# Designing a nanobody against an Rv3235 family protein

The target is an Rv3235 family protein from Sinomonas.

Target sequence: MPIASPTPRRLHAVGSDNERKWIAQLAGRITGAALEVLGGHRPVQQLAAWMPRDLLAALQLRASLSRKDTPGAAPELALIHRATTVLSSRATMIRPGIYEACAVASDQLRSRAVAMRLEYSRDSGWRVTALEIG

Starting nanobody, numbered sequentially along the chain: EVQLQASGGGLVQAGGSLRLSCAASGSGYEIVNMAWYRQSPGKERELVAKSFGEYTDYADSVKGRFTISNDAAKNTVDLQMNSLKPEDTAVYYCNARVIPSNTSDLVLEDVWGQGTQVTVSS

A model of the two together, with the target as the first chain:
Amino acid sequence: MPIASPTPRRLHAVGSDNERKWIAQLAGRITGAALEVLGGHRPVQQLAAWMPRDLLAALQLRASLSRKDTPGAAPELALIHRATTVLSSRATMIRPGIYEACAVASDQLRSRAVAMRLEYSRDSGWRVTALEIG
Amino acid sequence: EVQLQASGGGLVQAGGSLRLSCAASGSGYEIVNMAWYRQSPGKERELVAKSFGEYTDYADSVKGRFTISNDAAKNTVDLQMNSLKPEDTAVYYCNARVIPSNTSDLVLEDVWGQGTQVTVSS
């Protein structure tokens, strides 16, 4: 059995392969969370550290519209029982401090691709600056 | 949880140098970035330098004199302070922004170390 590491952190060199992998993992986590917001299983405010207010509002609006577009079913039961699993993610550095990332996630009904741009800012760290959900 | 341990402060004459070090320990979180802040008497805490990997950012008042560096293998971030001025006298604080290691919680938290006094005499 390997000895558990006592250290919680990674400091990543700018543009390194470790940074790219970390951004890809982050994009997967954000994708899963965003799809859970669309499905009604996660409050949008849990993404506030990663998205500006206009993206949060757009995501919340889309979530409200998706629930209205589910005819005939009990929305809470249909949405509450769908687990979201991230199937893949990847990230490409466009330039230092800017990545474009794509992730695919499944909610038991379908797989969806999500694309995002992540930018580093001195005030906020990494933030999503564009988000497209297919 | 994450804990930060800062060291290296002290008294130095103007024009001198000091090196501050901050070590992170603990589990259950990942560190997103680390930074040094300072607070002079009667003033608000201000950013001095921030590091994420090799990406760095500095307050204008310290550019060219201070250098932040990190050692990912040791989970440390250091602040080399050269050409110190009396205006640099402050309590210096190490900060880390952290996220839980699992995928269900995306809330960022700030962790602060104990301050370390830097005093620059004229």

All structures and outcomes here come from computer prediction rather than measurement, and real binding may differ.

## The CDR2 and CDR3 loops

The first variant changed the nanobody's phenylalanine 52 to threonine, isoleucine 99 to glutamine and leucine 106 to tyrosine. The starting design had no reliable placement on the target, so these residues had no known partners. The variant underperformed the start in silico. It also lacked a dependable pose, leaving no contacts to explain the difference.

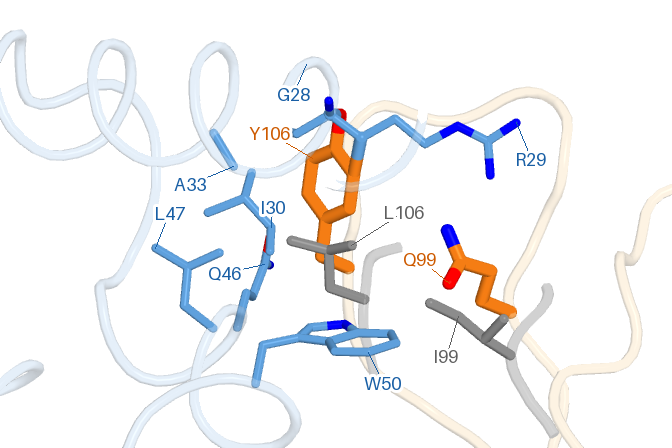
Leucine 106 to tyrosine and isoleucine 99 to glutamine near target Arg29, Ile30 and Trp50, with old side chains gray, new ones orange and target residues blue. Here and below, any dashes link polar atoms that lie close in one sampled model; a bond that most other predictions lack is treated as absent in the text.

Again from the unplaced start, isoleucine 99 to leucine was tried alone. It came out ahead in the prediction and became the incumbent. The nanobody now had a defined position, with Leu99 in CDR3 resting against target Arg29 and Trp50. Leucine branches farther from the backbone than isoleucine, which may fit better between the indole ring and arginine's aliphatic stem.

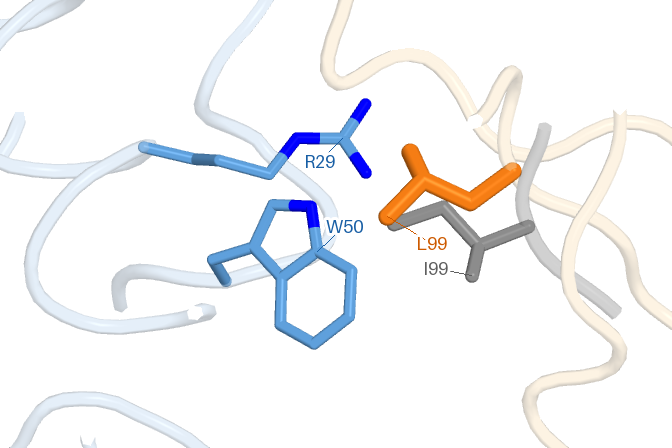
Isoleucine 99 to leucine, with target Arg29 and Trp50.

Next came tyrosine 29 to glutamine, tyrosine 55 to proline and leucine 106 to tyrosine. The nanobody's Tyr29 had grazed target Pro8, and Tyr55 had lain against target Val14, Tyr120 and Trp126. Leu106 had nestled among target Arg29, Ile30, Leu47 and Trp50, with a backbone hydrogen bond to the last. This variant fell far behind in the prediction and could not be placed reliably. Disturbing two hydrophobic contact sites at once is a plausible cause, though no single replacement can be blamed.

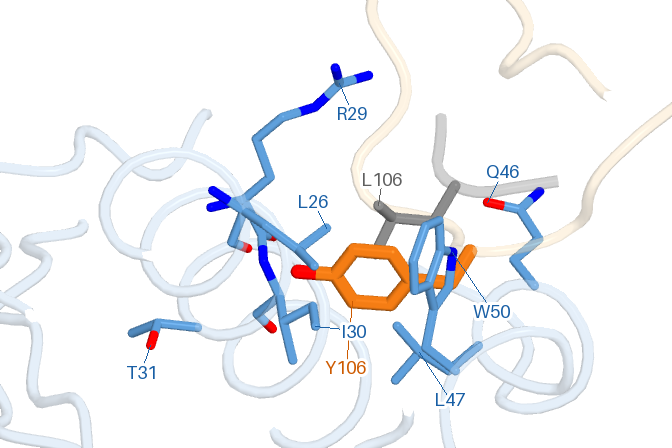
Leucine 106 to tyrosine, overlaid on the earlier design's pose, with target Arg29, Ile30, Leu47 and Trp50.

In CDR2, glutamate 54 to lysine was paired with aspartate 57 to histidine. Glu54 had leaned on target Ala13 and Val14, and Asp57 on target Arg122. The pair outperformed the incumbent in silico by a wide margin, and both were kept. Lys54 brushed target Glu19, His57 stayed against Arg122, and the nanobody's Glu30 gained a salt bridge to target Arg29, while nanobody Ser27 and Tyr55 lost contact with target Pro6 and Val14, respectively. Removing negative charge near Glu19 may have helped, but the two replacements were never separated.

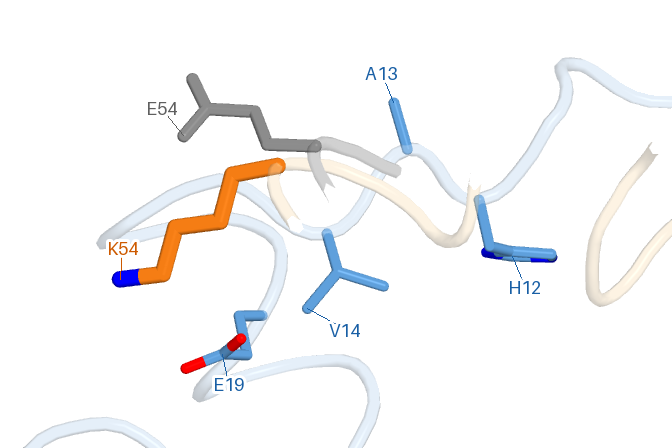
Glutamate 54 to lysine, with target Ala13, Val14 and Glu19.

## CDR1, CDR3 and the target's N-terminal stretch

Serine 101 to leucine altered a CDR3 residue that only skimmed target Arg9. The variant drew level in the prediction, and the incumbent stayed. Leu101 sat more fully against Arg9, but the nanobody's Glu30 lost its salt bridge to that arginine, and Gly26 lost its backbone hydrogen bond with target Pro6. Gain and losses may have cancelled.

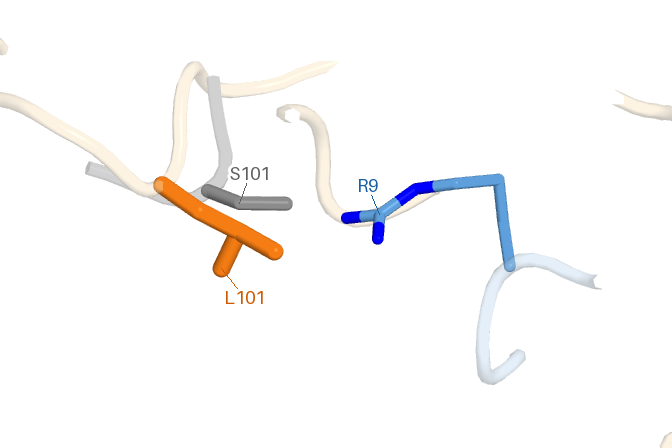
Serine 101 to leucine, with target Arg9.

Another variant combined glycine 26 to phenylalanine with leucine 106 to phenylalanine. Gly26 had supplied the backbone bond to target Pro6, and Leu106 had occupied the site around target Ile30 and Trp50. In silico it underperformed heavily, with no trustworthy pose. A rigid ring may be too bulky for the leucine's site, although losing glycine's flexibility could also have mattered.

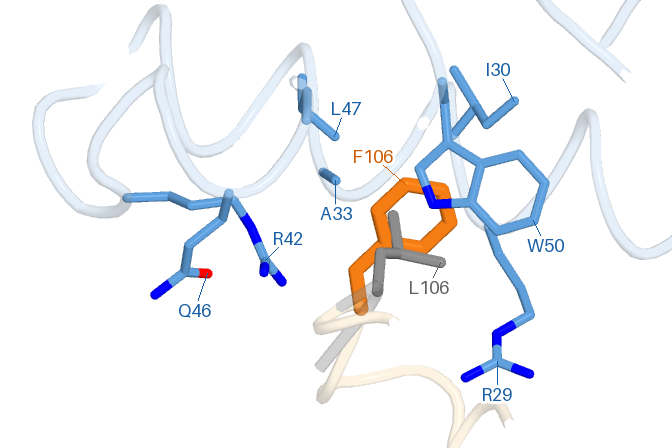
Leucine 106 to phenylalanine, with target Arg29, Ile30, Leu47 and Trp50.

Methionine 34 to arginine, valine 98 to leucine and threonine 103 to asparagine followed. Only Thr103 had any steady target contact, a light one with Arg29. The trio came out ahead in the prediction and was carried forward. Arg34 just reached target Ala13, Leu98 had no steady partner, and Asn103 still grazed Arg29.

The larger change was a shift in pose. The nanobody's Val2 met target Leu11, while its Ile31 settled on target Ala13 and formed a backbone hydrogen bond with target His12. The bond to Pro6 and both Glu30 salt bridges disappeared. The benefit may lie in this repositioning, which cannot be traced to one replacement.

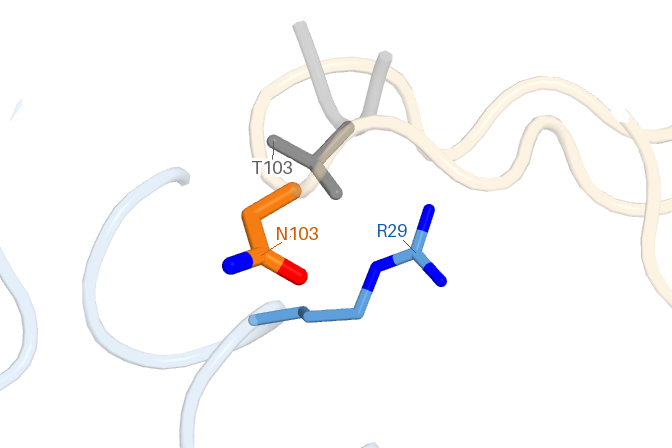
Threonine 103 to asparagine, with target Arg29.

## Around target Tyr120 and Arg29

Tyrosine 55 to asparagine changed a CDR2 residue that hydrogen-bonded to target Glu19 and pressed against Glu19, Tyr120 and Trp126. The variant trailed the incumbent by a long way in the prediction. Asn55 kept only the Tyr120 contact, and Leu106 regaining target Leu47 did not compensate. Tyrosine probably suits this spot because its ring covers aromatic neighbours while its hydroxyl reaches the acid.

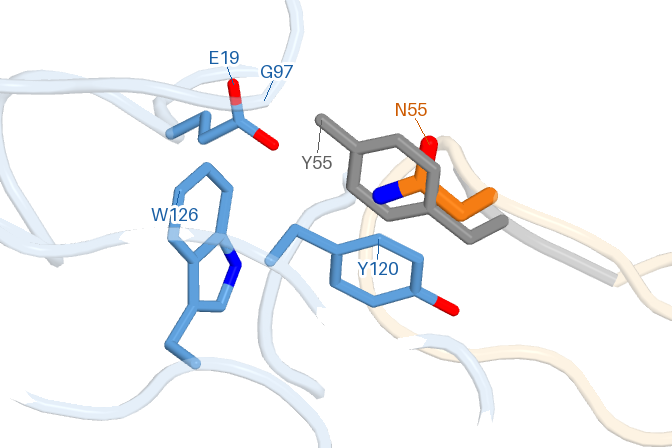
Tyrosine 55 to asparagine, with target Glu19, Tyr120 and Trp126.

Glycine 28 to aspartate came with asparagine 103 back to threonine. Gly28 had no steady partner, and Asn103 lightly touched target Arg29. The result was an approximate tie in silico, so neither was adopted. Asp28 hydrogen-bonded to the backbone of target Arg9, and the backbone of Thr103 to Arg29. Such exposed bonds may offer little over bonds to water.

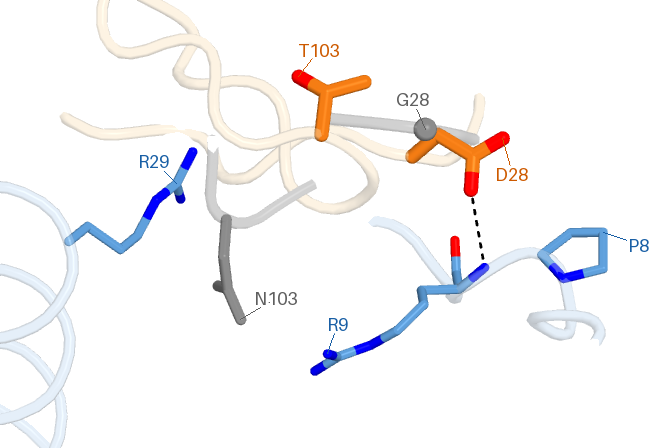
Glycine 28 to aspartate and asparagine 103 to threonine, with target Pro8, Arg9 and Arg29.

Leucine 106 to aspartate was tested alone. The leucine had been tucked against target Arg29, Ile30 and Trp50, its backbone bonded to Trp50. This replacement greatly underperformed in silico, and the model could no longer place the nanobody with confidence. Despite the nearby arginine, the site seems to need a hydrophobic side chain, and burying a carboxylate there would be costly.

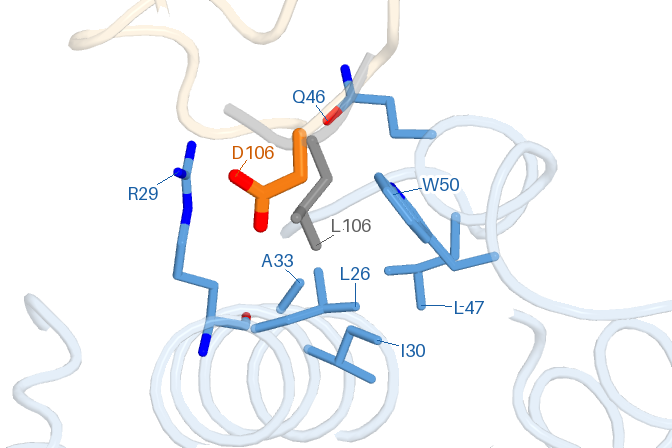
Leucine 106 to aspartate, overlaid on the earlier design's pose, with target Arg29, Ile30 and Trp50.

The next variant brought phenylalanine 52 to glutamine, asparagine 102 to lysine and glutamate 109 to tyrosine. Phe52 had lain against target Trp22, Tyr120, Gly125 and Trp126, the backbone of Asn102 had bonded to target Arg29, and Glu109 had no steady partner. It outperformed the incumbent in silico and took its place. Gln52 touched only Tyr120, Lys102 preserved the backbone bond, and Tyr109 made no lasting contact. These contacts do not explain the gain, but the ring at 52 was evidently dispensable in this combination.

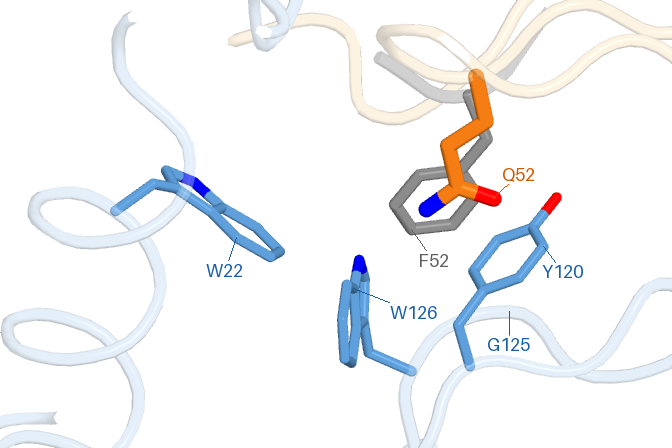
Phenylalanine 52 to glutamine, with target Trp22, Tyr120, Gly125 and Trp126.

## The loops along target Leu11 to Val14 and Arg29

In CDR1, tyrosine 29 to arginine replaced a residue in glancing contact with target Leu11. It came out behind in the prediction. The new arginine found no steady partner, the pose moved, and the nanobody's Ile31 lost a backbone hydrogen bond with target Val14. The tyrosine may help to position the loop, or added positive charge may sit poorly near this arginine-rich stretch.

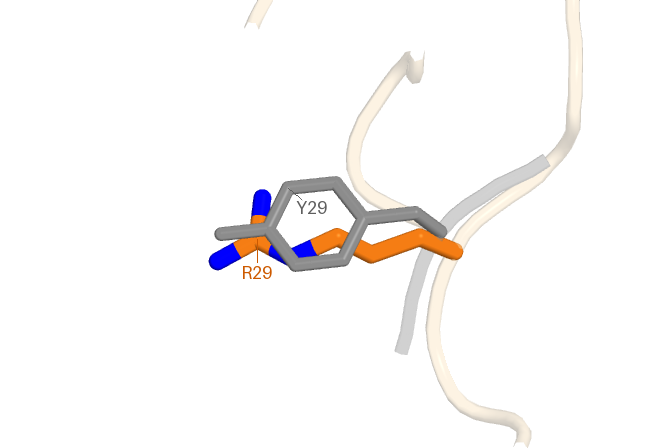
Tyrosine 29 to arginine, with no target residue close enough to be drawn.

Isoleucine 31 to valine trimmed a residue that rested on target Leu11 and Ala13 and made backbone hydrogen bonds with His12 and Val14. The prediction put the two designs about even, and Ile31 stayed. Val31 held no steady target contact, which suggests that this pairing contributes less than its appearance implies.

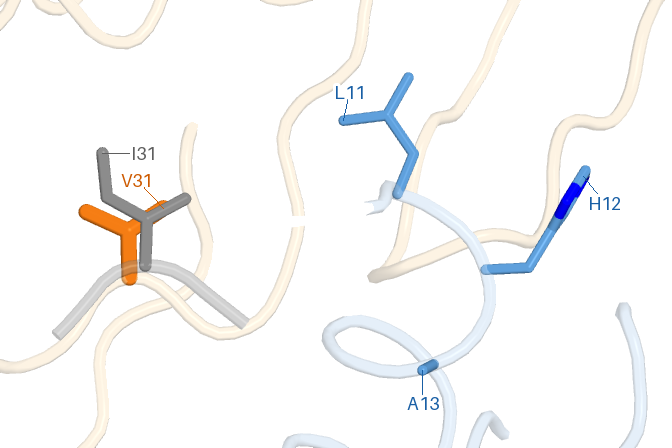
Isoleucine 31 to valine, with target Leu11, His12 and Ala13.

Serine 101 to leucine was then tried on the current incumbent, where the serine skimmed target Arg29. Once more it matched the incumbent in silico and was not kept. Leu101 also only skimmed Arg29, while framework Asn75 gained a hydrogen bond to the backbone of target Leu11. Position 101 appears largely indifferent to this swap.

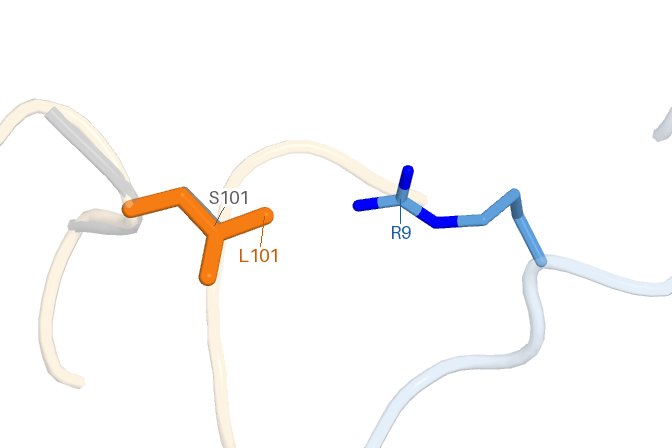
Serine 101 to leucine, with target Arg9.

Tyrosine 29 to leucine, isoleucine 31 to tyrosine and asparagine 103 to tryptophan were made together. Tyr29 and Ile31 had lined the target's Leu11 to Val14 stretch, while Asn103 had lain against target Arg29 and bonded to it through its backbone. The variant came out far behind in the prediction. Trp103 kept those contacts and added target Gly32 and Thr84, but neither new CDR1 residue held a steady contact. The pose shifted, and nanobody His57 lost a hydrogen bond to target Tyr120. The added bulk may have displaced the nanobody.

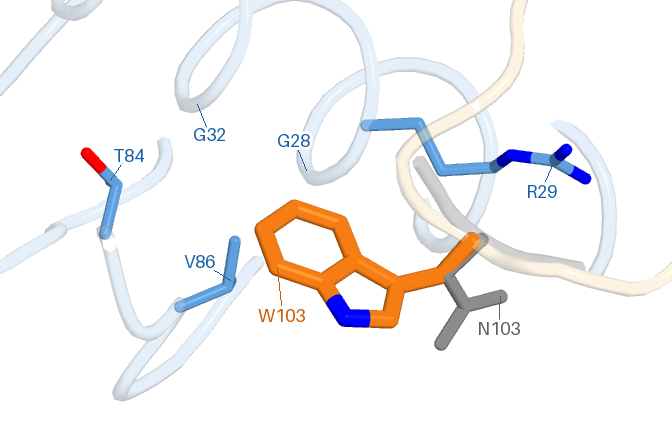
Asparagine 103 to tryptophan, with target Arg29, Gly32 and Thr84.

Another combination was glutamate 30 to methionine, lysine 102 to phenylalanine and asparagine 103 to aspartate. Glu30 had hydrogen-bonded to target Trp22, and the backbones of Lys102 and Asn103 to target Arg29. It underperformed sharply in silico. Met30 spread across target Trp22, Gln25 and Leu26, Phe102 lost steady contact, and Asp103 retained the backbone bond.

In the shifted pose, nanobody Ile31 and Val32 engaged target Trp22, and His57 bonded to target Arg122. However, the hydrogen bonds from Ile31, Tyr55 and His57 to target Val14, Glu19 and Tyr120, respectively, were gone. Hydrophobic contact gained in CDR1 may have pulled CDR2 out of place.

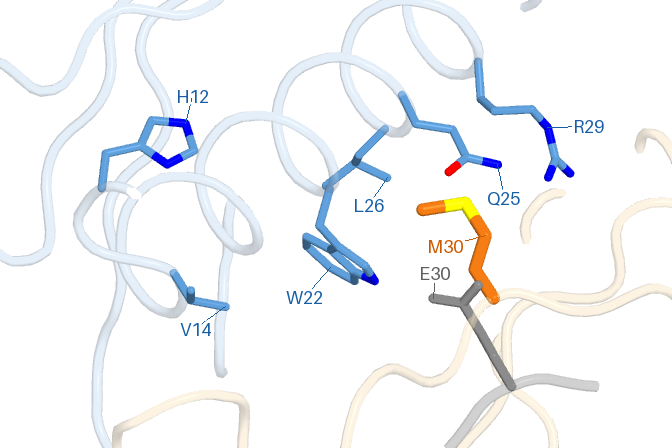
Glutamate 30 to methionine, with target Trp22, Gln25 and Leu26.

Glycine 26 to phenylalanine was combined with lysine 54 to isoleucine and tyrosine 55 to asparagine. Gly26 had grazed target Leu11, and Lys54 target Ser16 and Glu19. Tyr55 had bonded to Glu19 and covered target Tyr120 and Trp126. The variant fell behind in the prediction. Phe26 had no steady partner, Ile54 leaned on Glu19, and Asn55 kept Glu19 and Tyr120 but not Trp126. As the pose moved, nanobody Lys50 settled against target Arg122 and Ile31 lost its bond with target Val14. Both Asn55 variants lacked the Trp126 contact, hinting that the ring matters, though here the other replacements could share the blame.

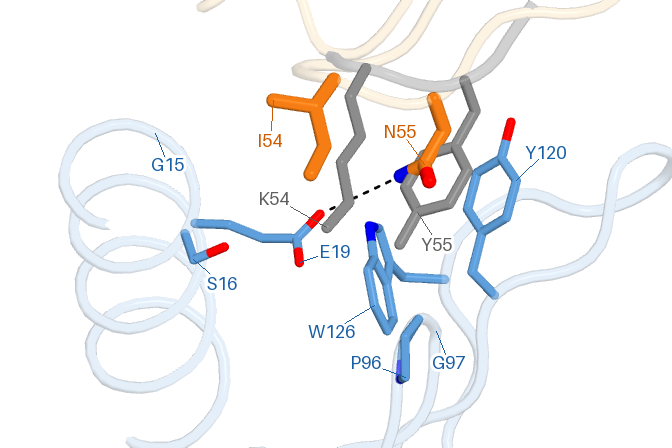
Tyrosine 55 to asparagine and lysine 54 to isoleucine, with target Ser16, Glu19, Tyr120 and Trp126.

## The whole interface

The best design carried Arg34, Gln52, Lys54, His57, Leu98, Leu99, Lys102, Asn103 and Tyr109. It far outperformed the start in silico, with a confidently predicted interface.

Its sequence: EVQLQASGGGLVQAGGSLRLSCAASGSGYEIVNRAWYRQSPGKERELVAKSQGKYTHYADSVKGRFTISNDAAKNTVDLQMNSLKPEDTAVYYCNARLLPSKNSDLVLYDVWGQGTQVTVSS

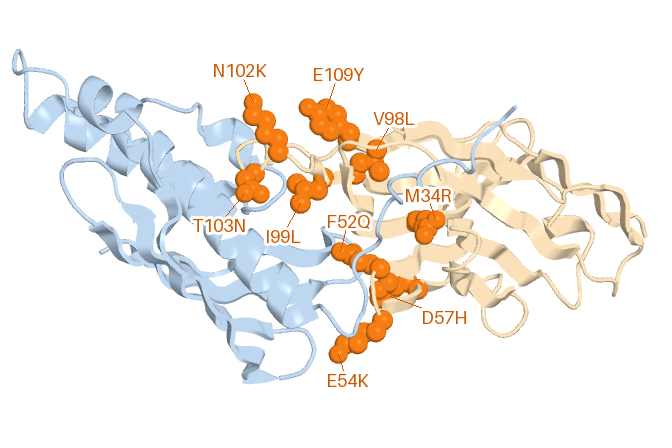
The final complex, with the target pale blue, the nanobody pale orange and side chains that differ from the start as orange spheres.

The predictions favor aliphatic CDR3 side chains around target Trp50. Leu99 lies against Arg29 and Trp50, Leu106 adds target Ile30, and Leu108 covers target Ala49 and Trp50. Avoid aspartate at 106, and treat aromatic rings there with suspicion, although those were only tested alongside other replacements. Nanobody residues 100, 102, 103 and 105 bond to target Arg29 through their backbones, as 104 does to target Arg42, so loop shape probably matters more there than side-chain identity.

In CDR2, the predictions favor tyrosine at 55, spanning target Glu19, Tyr120 and Trp126. They also prefer Lys54 and His57, as a pair, to the original acids, with the histidine bonding to Tyr120 and resting on target Arg122.

In CDR1, they favor tyrosine over arginine at 29 and accept isoleucine or valine at 31, with Glu30 bonding to target Trp22 in the best design. Extra contact should not be pursued for its own sake, since the variants that added hydrophobic bulk while unseating CDR2's hydrogen bonds fell far behind in the prediction.